# Side-chain changes in a nanobody against a VRR-NUC domain protein

The starting design is a 113-residue nanobody (VHH), and the model finds no reliable way to seat it on its target, a VRR-NUC domain-containing protein from Bacillota. All structures and binding changes here come from computation on predicted interfaces, and none is measured.

Target sequence: MSERKQVSRTSGKRSQAKGRAGELELCRLLQGYGYPVQPGEAVSYGSTPDLTGLDGVHIERKRGERQALYEWIEQAQRDSGKFKDGLPAIFWRKNRAPWLVCMTLENRIELYQRKKAEEIGKERSE

Starting nanobody: DVQLVESGGGLVQPGGSLRLSCAASESPFSLKLMAWYRQGPGEQRELVAVIASLGTTVYADSVKGRFTISRDNAKNMVYLLMSNLRPEDTAVYYCNRDRDAPWGQGTQVTVSS

Backbone model:
């Protein structure tokens, strides 16, 4: 009789606990680059963004071996609209792989242009 | 060659409003960062407002809250709605495409009693 896991009961424990650990991993990485990223506040009801503090960017974190980029982008767009915390970006990694970032082309260009616009706004026009 | 044509200027009393238009003579500029600049008498040309391709805006402090930049990418148009105009807004107004196009002739805005 093999040791049986309560895998079915506790393996799901699930996504909330694993999700928080993964949010902390990305959060610390981004802090290492110098960004003031913080985990979203825990709430008993409703929702908060997974991470905050990356200026102009809504972070949608994904972990796992299977990608679903278009579905993830659609969710990120909805969540970005709900939280109003920036342009949606997927931050994804699978095991033993680097973090990847995915945005729609239009949003990526807007991010570049936002930076340029802010730089222009600080300079005297010529 | 792309030419940008400004229009909509004129003489207006203080507190009045004007809407400036900027049209490209050729190909669409829907993916370009666009801006309005102005140059008053004896002054250097200065930034007024910037708009990114999907509508993010930045304004000079002197016009914030009074001016609104907008764009219609389908029509290749950029607009500047100027409200509550003051004499110090008197200038020739120019639009430009991230400084990578020649300056047009501009459109004169004069705010005077």
């Amino acid at each position: 009789m093999s040791e049986r896991k309560q895998v079915s009961r506790t393996s799901g424990k699930r996504s909330q606990a694993k999700g928080r650990a993964g949010e902390l991993e990305l959060c610390r990485l981004l802090q290492g680059y110098g960004y003031p990223v913080q985990p979203g506040e825990a709430v008993s009801y409703g929702s908060t963004p997974d991470l905050t503090g990356l200026d102009g960017v809504h972070i949608e974190r994904k972990r796992g071996e299977r990608q679903a980029l278009y579905e993830w982008i659609e969710q990120a767009q909805r969540d970005s609209g709900k939280f109003k915390d920036g342009l949606p970006a997927i931050f994804w990694r699978k095991n033993r792989a680097p973090w990847l970032v995915c945005m729609t082309l239009e949003n990526r260009i807007e991010l570049y242009q936002r930076k340029k616009a802010e730089e222009i706004g600080k300079e005297r026009s010529e | 060659d792309v030419q940008l044509v400004e229009s909509g200027g004129g003489l207006v009393q203080p507190g009045g409003s004007l809407r400036l238009s900027c049209a490209a003579s050729e190909s669409p500029f829907s993916l370009k960062l666009m801006a309005w600049y102005r140059q008053g008498p004896g002054e250097q040309r200065e930034l007024v407002a910037v708009i990114a391709s999907l509508g993010t805006t930045v304004y000079a402090d002197s016009v914030k809250g009074r001016f609104t930049i907008s764009r219609d990418n389908a029509k290749n148009m950029v607009y500047l709605l100027m409200s509550n105009l003051r004499p110090e807004d008197t200038a020739v107004y120019y639009c430009n495409r991230d400084r990578d196009a020649p300056w047009g002739q501009g459109t004169q805005v004069t705010v005077s009693s």

Residues are numbered sequentially along each chain, rather than by an antibody scheme. Each variant is built on the best design so far, called the template, and compared with it.

## V58Y

Summary for V58Y: a predicted setback. The change replaces a small branched side chain in the binder's CDR2 with a large aromatic one. Neither version settles into a dependable pose, so there are no trustworthy contacts to explain the drop. The starting design remains the template.

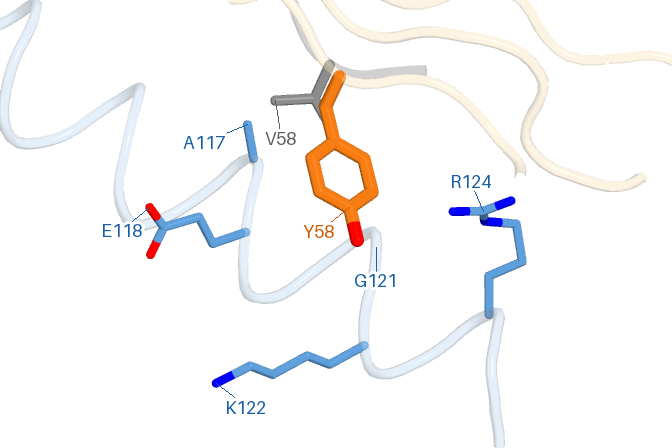
V58Y near target Ala117, Glu118, Gly121, Lys122 and Arg124, with the old side chain gray, the new one orange and the target's residues blue. Here and below, any dashes link polar atoms that lie close in one sampled model; the description keeps to bonds found in a majority of the models.

## A52T

It would seem that A52T leaves predicted affinity for the target much higher. With Ala52 in CDR2, the nanobody has no settled position. With Thr52 it docks against a helix near the target's C-terminus, where the threonine hydrogen-bonds to Glu110 and packs against Glu110, Gln113 and Arg114.

Threonine offers a hydroxyl and a methyl group in a compact shape. That probably suits a spot where a carboxylate lies among long side chains whose carbon stems provide packing surface. A52T enters the template.

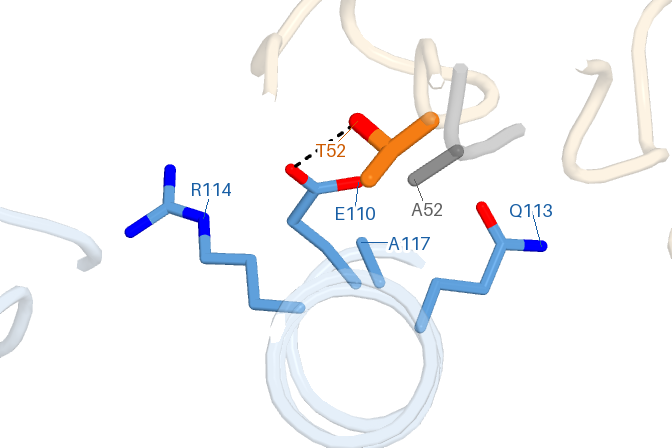
A52T with target Glu110, Gln113, Arg114 and Ala117.

## L54M

Honestly, the L54M mutant looks like a wash in the model. Leu54, in the binder's CDR2, rests against target Glu106 and Glu110, and its backbone hydrogen-bonds to Glu110. Met54 keeps both interactions with Glu110 but lets go of Glu106. Apparently one uncharged, hydrophobic side chain can stand in for another here. The template keeps Leu54.

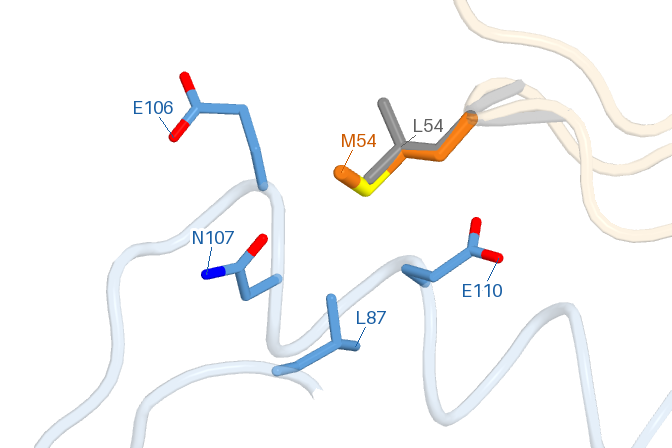
L54M with target Leu87, Glu106, Asn107 and Glu110.

## V50I

Summary for V50I: a neutral change in predicted binding. Val50 of CDR2 sits against target Ala117 and Ile120, a hydrophobic patch farther along the helix. Ile50 touches the same residues. There seems to be room for the extra carbon, but it reaches no new partner, and Val50 stays.

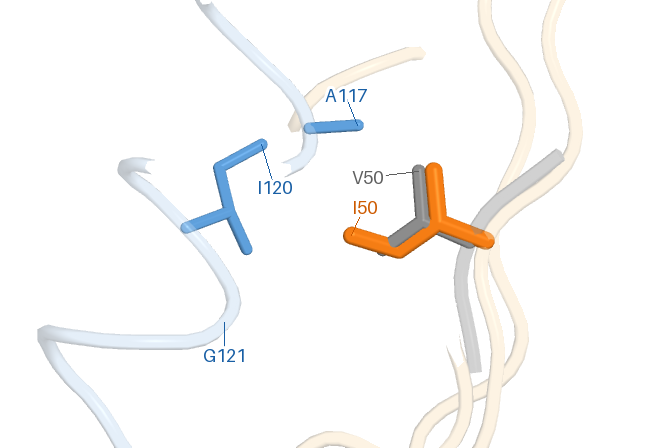
V50I with target Ala117, Ile120 and Gly121.

## L54R

It would seem that L54R leaves modelled affinity lower. Arg54 retains the leucine's backbone hydrogen bond and packing with target Glu110. In place of packing against Glu106, it forms a salt bridge with that residue, and it adds a hydrogen bond to Asn107.

These attractive-looking contacts do not explain the decline. One possibility is that they fail to repay the cost of pinning down a long, charged side chain and partly removing it from water. Leu54 is retained.

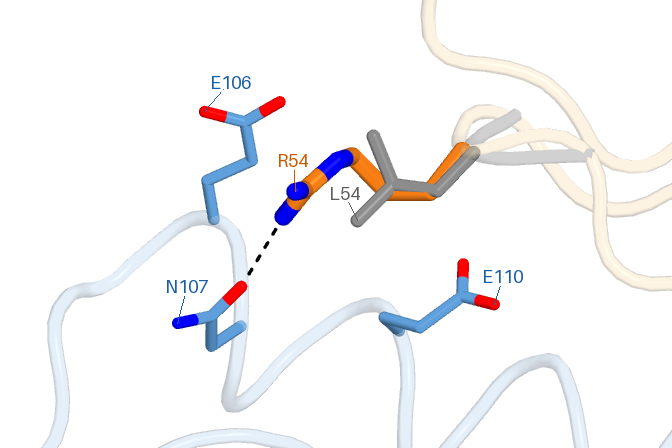
L54R with target Glu106, Asn107 and Glu110.

## S53M

Honestly, the S53M mutant looks like an improvement in computed binding. Ser53 in CDR2 hydrogen-bonds to target Gln113 through both its side chain and its backbone. Met53 keeps the backbone bond, gives up the other, and lies across Glu106, Ile109 and Gln113.

The likely gain is nonpolar coverage: flexible methionine can reach Ile109 and the carbon stems around it, which appears to be worth more than the serine's hydroxyl. S53M joins A52T in the template.

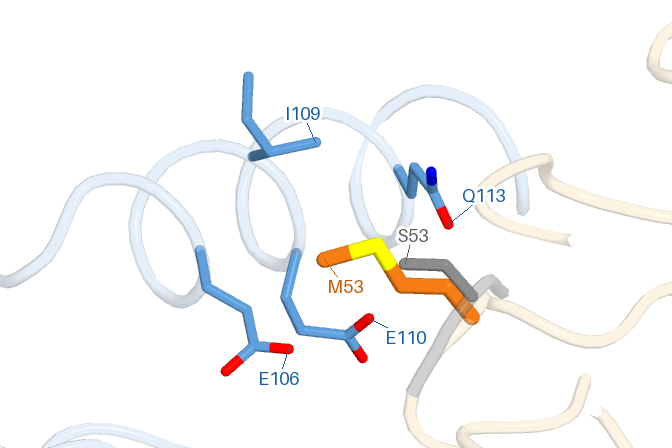
S53M with target Glu106, Ile109, Glu110 and Gln113.

## V50F

Summary for V50F: a setback for predicted affinity. Phe50 contacts target Ala117 and Ile120, just as Val50 does, but other interactions disappear. The binder's framework residue Leu47 comes away from Ile120, and its CDR3 residue Arg99 loses a salt bridge to target Glu123.

Since isoleucine is tolerated here, the trouble is probably the bulk of the ring, which may prop this end of the interface open. The template keeps Val50.

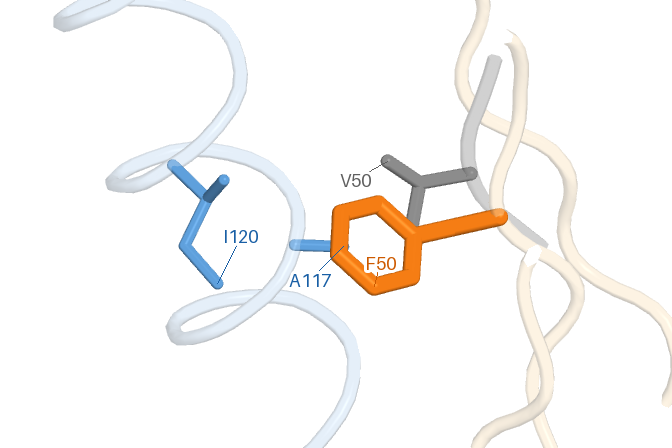
V50F with target Ala117 and Ile120.

## T56Y

It would seem that T56Y raises the expected affinity. Thr56 in CDR2 hydrogen-bonds to target Glu110 and Arg114 and packs against Arg114. Tyr56 gives up those hydrogen bonds, stays against Arg114, and extends to Glu118, where it adds both packing and a hydrogen bond.

An aromatic ring is a good partner for arginine, and tyrosine's length carries its hydroxyl to a carboxylate one helical turn away. That combination plausibly outweighs the lost bonds. The template now carries A52T, S53M and T56Y.

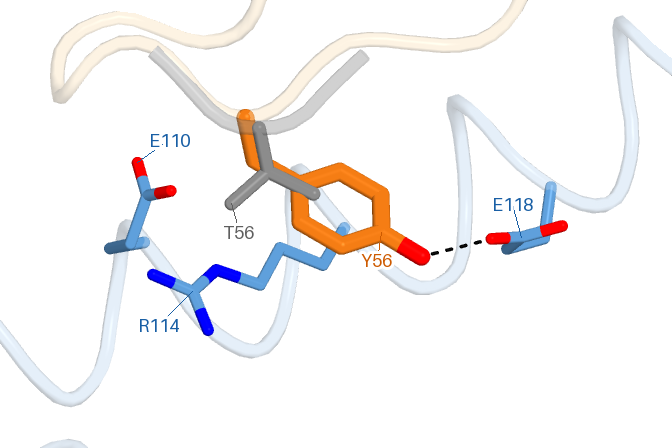
T56Y with target Glu110, Arg114 and Glu118.

## D98S

Honestly, D98S looks like a wash as far as the prediction goes. Asp98 in the binder's CDR3 forms a salt bridge with target Lys116 and touches both Lys116 and Ile120. Ser98 has no persistent contact with the target. The salt bridge therefore seems to contribute little on balance, perhaps because water satisfies these charges about as well. Asp98 stays.

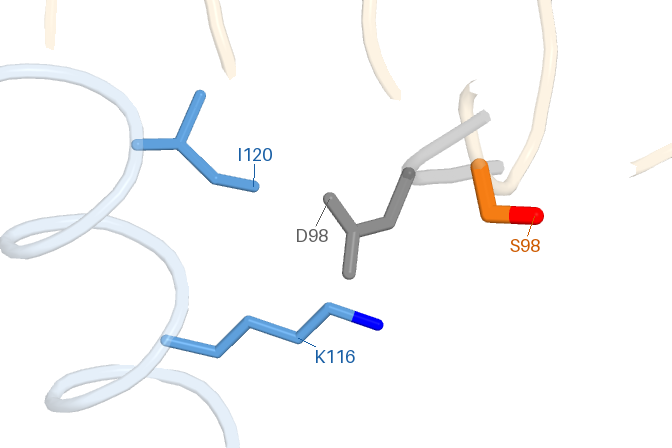
D98S with target Lys116 and Ile120.

## Y56L

Summary for Y56L: a loss in modelled binding. Leu56 still rests on target Arg114, but it lacks the tyrosine's packing and hydrogen bond with Glu118. The binder's nearby Val58 also loses contact with Glu118.

Both threonine and leucine fall short of that glutamate, which suggests that tyrosine's advantage lies in its reach and polar tip, beyond simple hydrophobicity. The template keeps Tyr56.

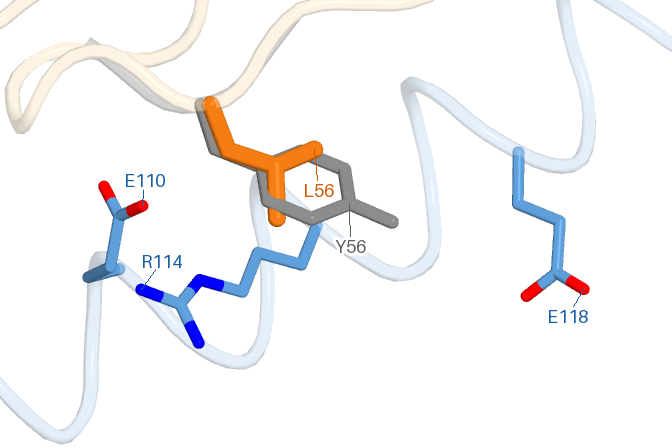
Y56L with target Glu110, Arg114 and Glu118.

## L54D

It would seem that L54D weakens predicted binding. Asp54 preserves the backbone hydrogen bond and packing with target Glu110 and gains a salt bridge to Arg114. However, it loses the leucine's contact with Glu106 and puts a negative charge close to Glu110.

Repulsion may account for part of the loss. Arginine also does worse here while methionine holds level, so the broader inference is that this position prefers an uncharged side chain. Leu54 remains.

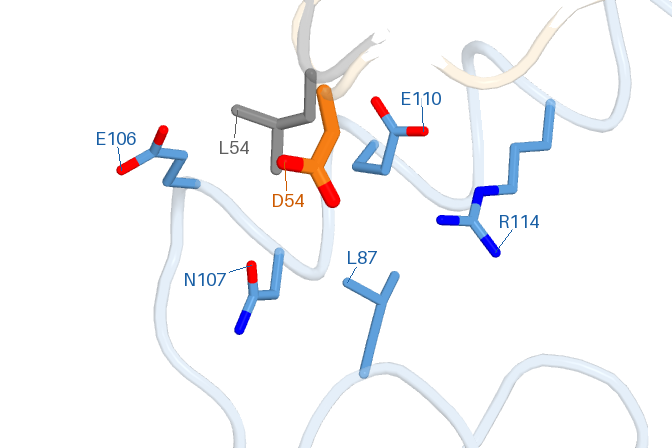
L54D with target Leu87, Glu106, Asn107, Glu110 and Arg114.

## K32Q

Honestly, the K32Q mutant looks no different in computed affinity. Lys32 in CDR1 only grazes target Gln113, and the same is true of Gln32. With so little contact, the positive charge presumably has little to do with this interface. The change is not carried forward.

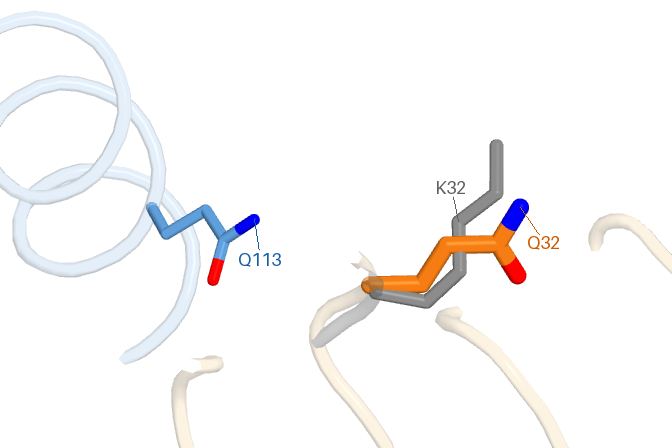
K32Q with target Gln113.

## L31N

Summary for L31N: a neutral change, by the model's estimate. The binder's Leu31, also in CDR1, reaches the target through a backbone hydrogen bond to Gln113, and Asn31 makes the same bond. A contact that uses only the main chain can survive a swap from hydrophobic to polar, which likely explains the indifference. Leu31 stays.

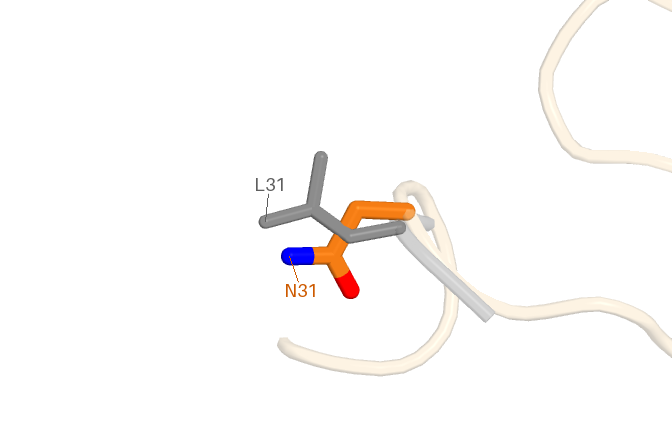
Close-up of L31N, with no target residue near enough to be drawn.

## T52P

It would seem that T52P leaves predicted affinity far lower. Pro52 still packs against target Gln113 and Arg114 and picks up Ala117, but it loses the threonine's hydrogen bond and packing with Glu110. The binder's neighbouring Met53, which also touches Glu110 in the current template, loses that contact too.

Proline has no hydrogen-bond donor, and its ring may distort the CDR2 backbone. Alanine also lacks a hydroxyl and fares far worse than threonine, so the link to Glu110 looks central. The template keeps Thr52.

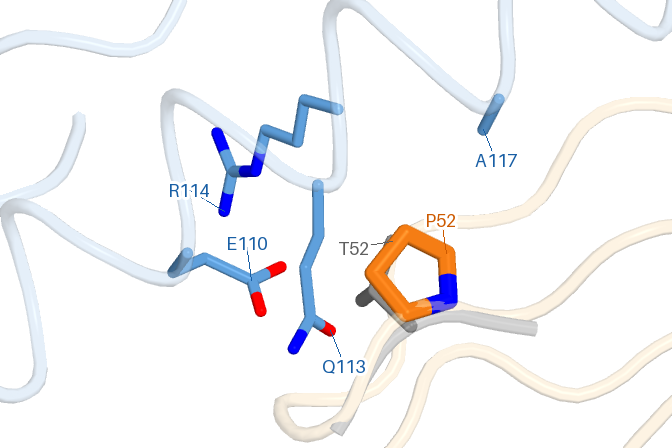
T52P with target Glu110, Gln113, Arg114 and Ala117.

## R99N

Honestly, the R99N mutant looks like an even trade in the model. Arg99 in CDR3 forms a salt bridge with Glu123, in the target's loop beyond the helix. Asn99 makes no lasting contact, and the bridge between binder Asp98 and target Lys116 disappears as well. As with D98S, the result suggests that CDR3's charge pairs carry little of the load. Arg99 is retained.

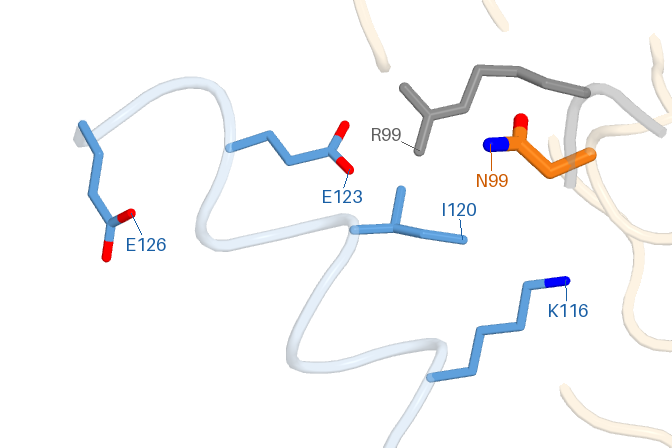
R99N with target Lys116, Ile120, Glu123 and Glu126.

## D98E

Summary for D98E: no real change in predicted binding. Glu98 has the same charge as Asp98 on a longer side chain. It still touches target Lys116, but the salt bridge and the contact with Ile120 are gone. Aspartate, serine and glutamate all perform similarly, so the position appears permissive. Asp98 stays.

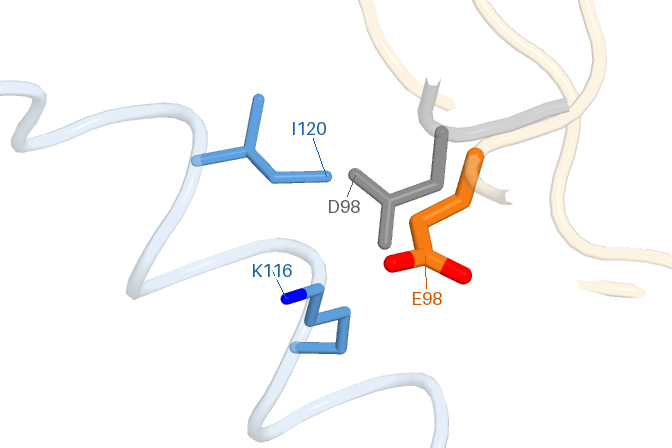
D98E with target Lys116 and Ile120.

## The resulting design

The best design carries A52T, S53M and T56Y, all in CDR2. It is predicted to bind far better than the start, although confidence in the modelled interface is only moderate.

Final nanobody: DVQLVESGGGLVQPGGSLRLSCAASESPFSLKLMAWYRQGPGEQRELVAVITMLGYTVYADSVKGRFTISRDNAKNMVYLLMSNLRPEDTAVYYCNRDRDAPWGQGTQVTVSS

CDR2 runs along the target helix from Glu106 to Ile120. In CDR1, the backbone of Leu31 bonds to Gln113, while Leu33 packs against Gln113, Lys116 and Ala117. The framework contributes Leu47 against Ile120, Gln44 against Glu126, and a backbone hydrogen bond from Arg45 to Ser125. In CDR3, Asp98 and Arg99 pair with Lys116 and Glu123.

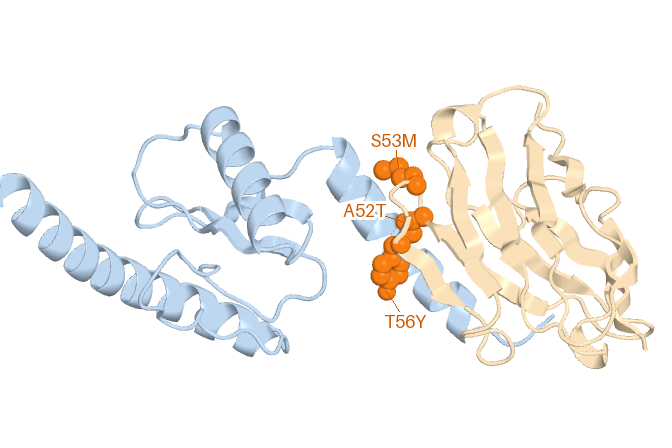
The whole final complex, with the target pale blue, the binder pale orange and the side chains that differ from the start shown as orange spheres.

## What this target wants from a binder

The predictions favor a binder whose CDR2 fits closely along the target's C-terminal helix. Binder position 52 matters most, and does best with threonine, a compact hydrogen-bond donor to target Glu110. Position 53 benefits from a long nonpolar side chain such as methionine covering target Ile109 and its neighbours. Position 56 favors tyrosine, which spans target Arg114 and Glu118.

Beside these, binder position 54 suits an uncharged leucine or methionine, and position 50 a valine or isoleucine against target Ala117 and Ile120. Binder positions 31, 32, 98 and 99 tolerate the substitutions tried.

The predictions argue against alanine or proline at 52, a charge of either sign at 54, a bulky ring at 50, and a side chain at 56 too short to reach target Glu118. Tyrosine at 58 is also disfavored, though it is tested only in a design with no settled pose. Despite the many charges on this helix, the modelled gains come with close packing and well-placed hydrogen bonds, and none comes from adding a salt bridge.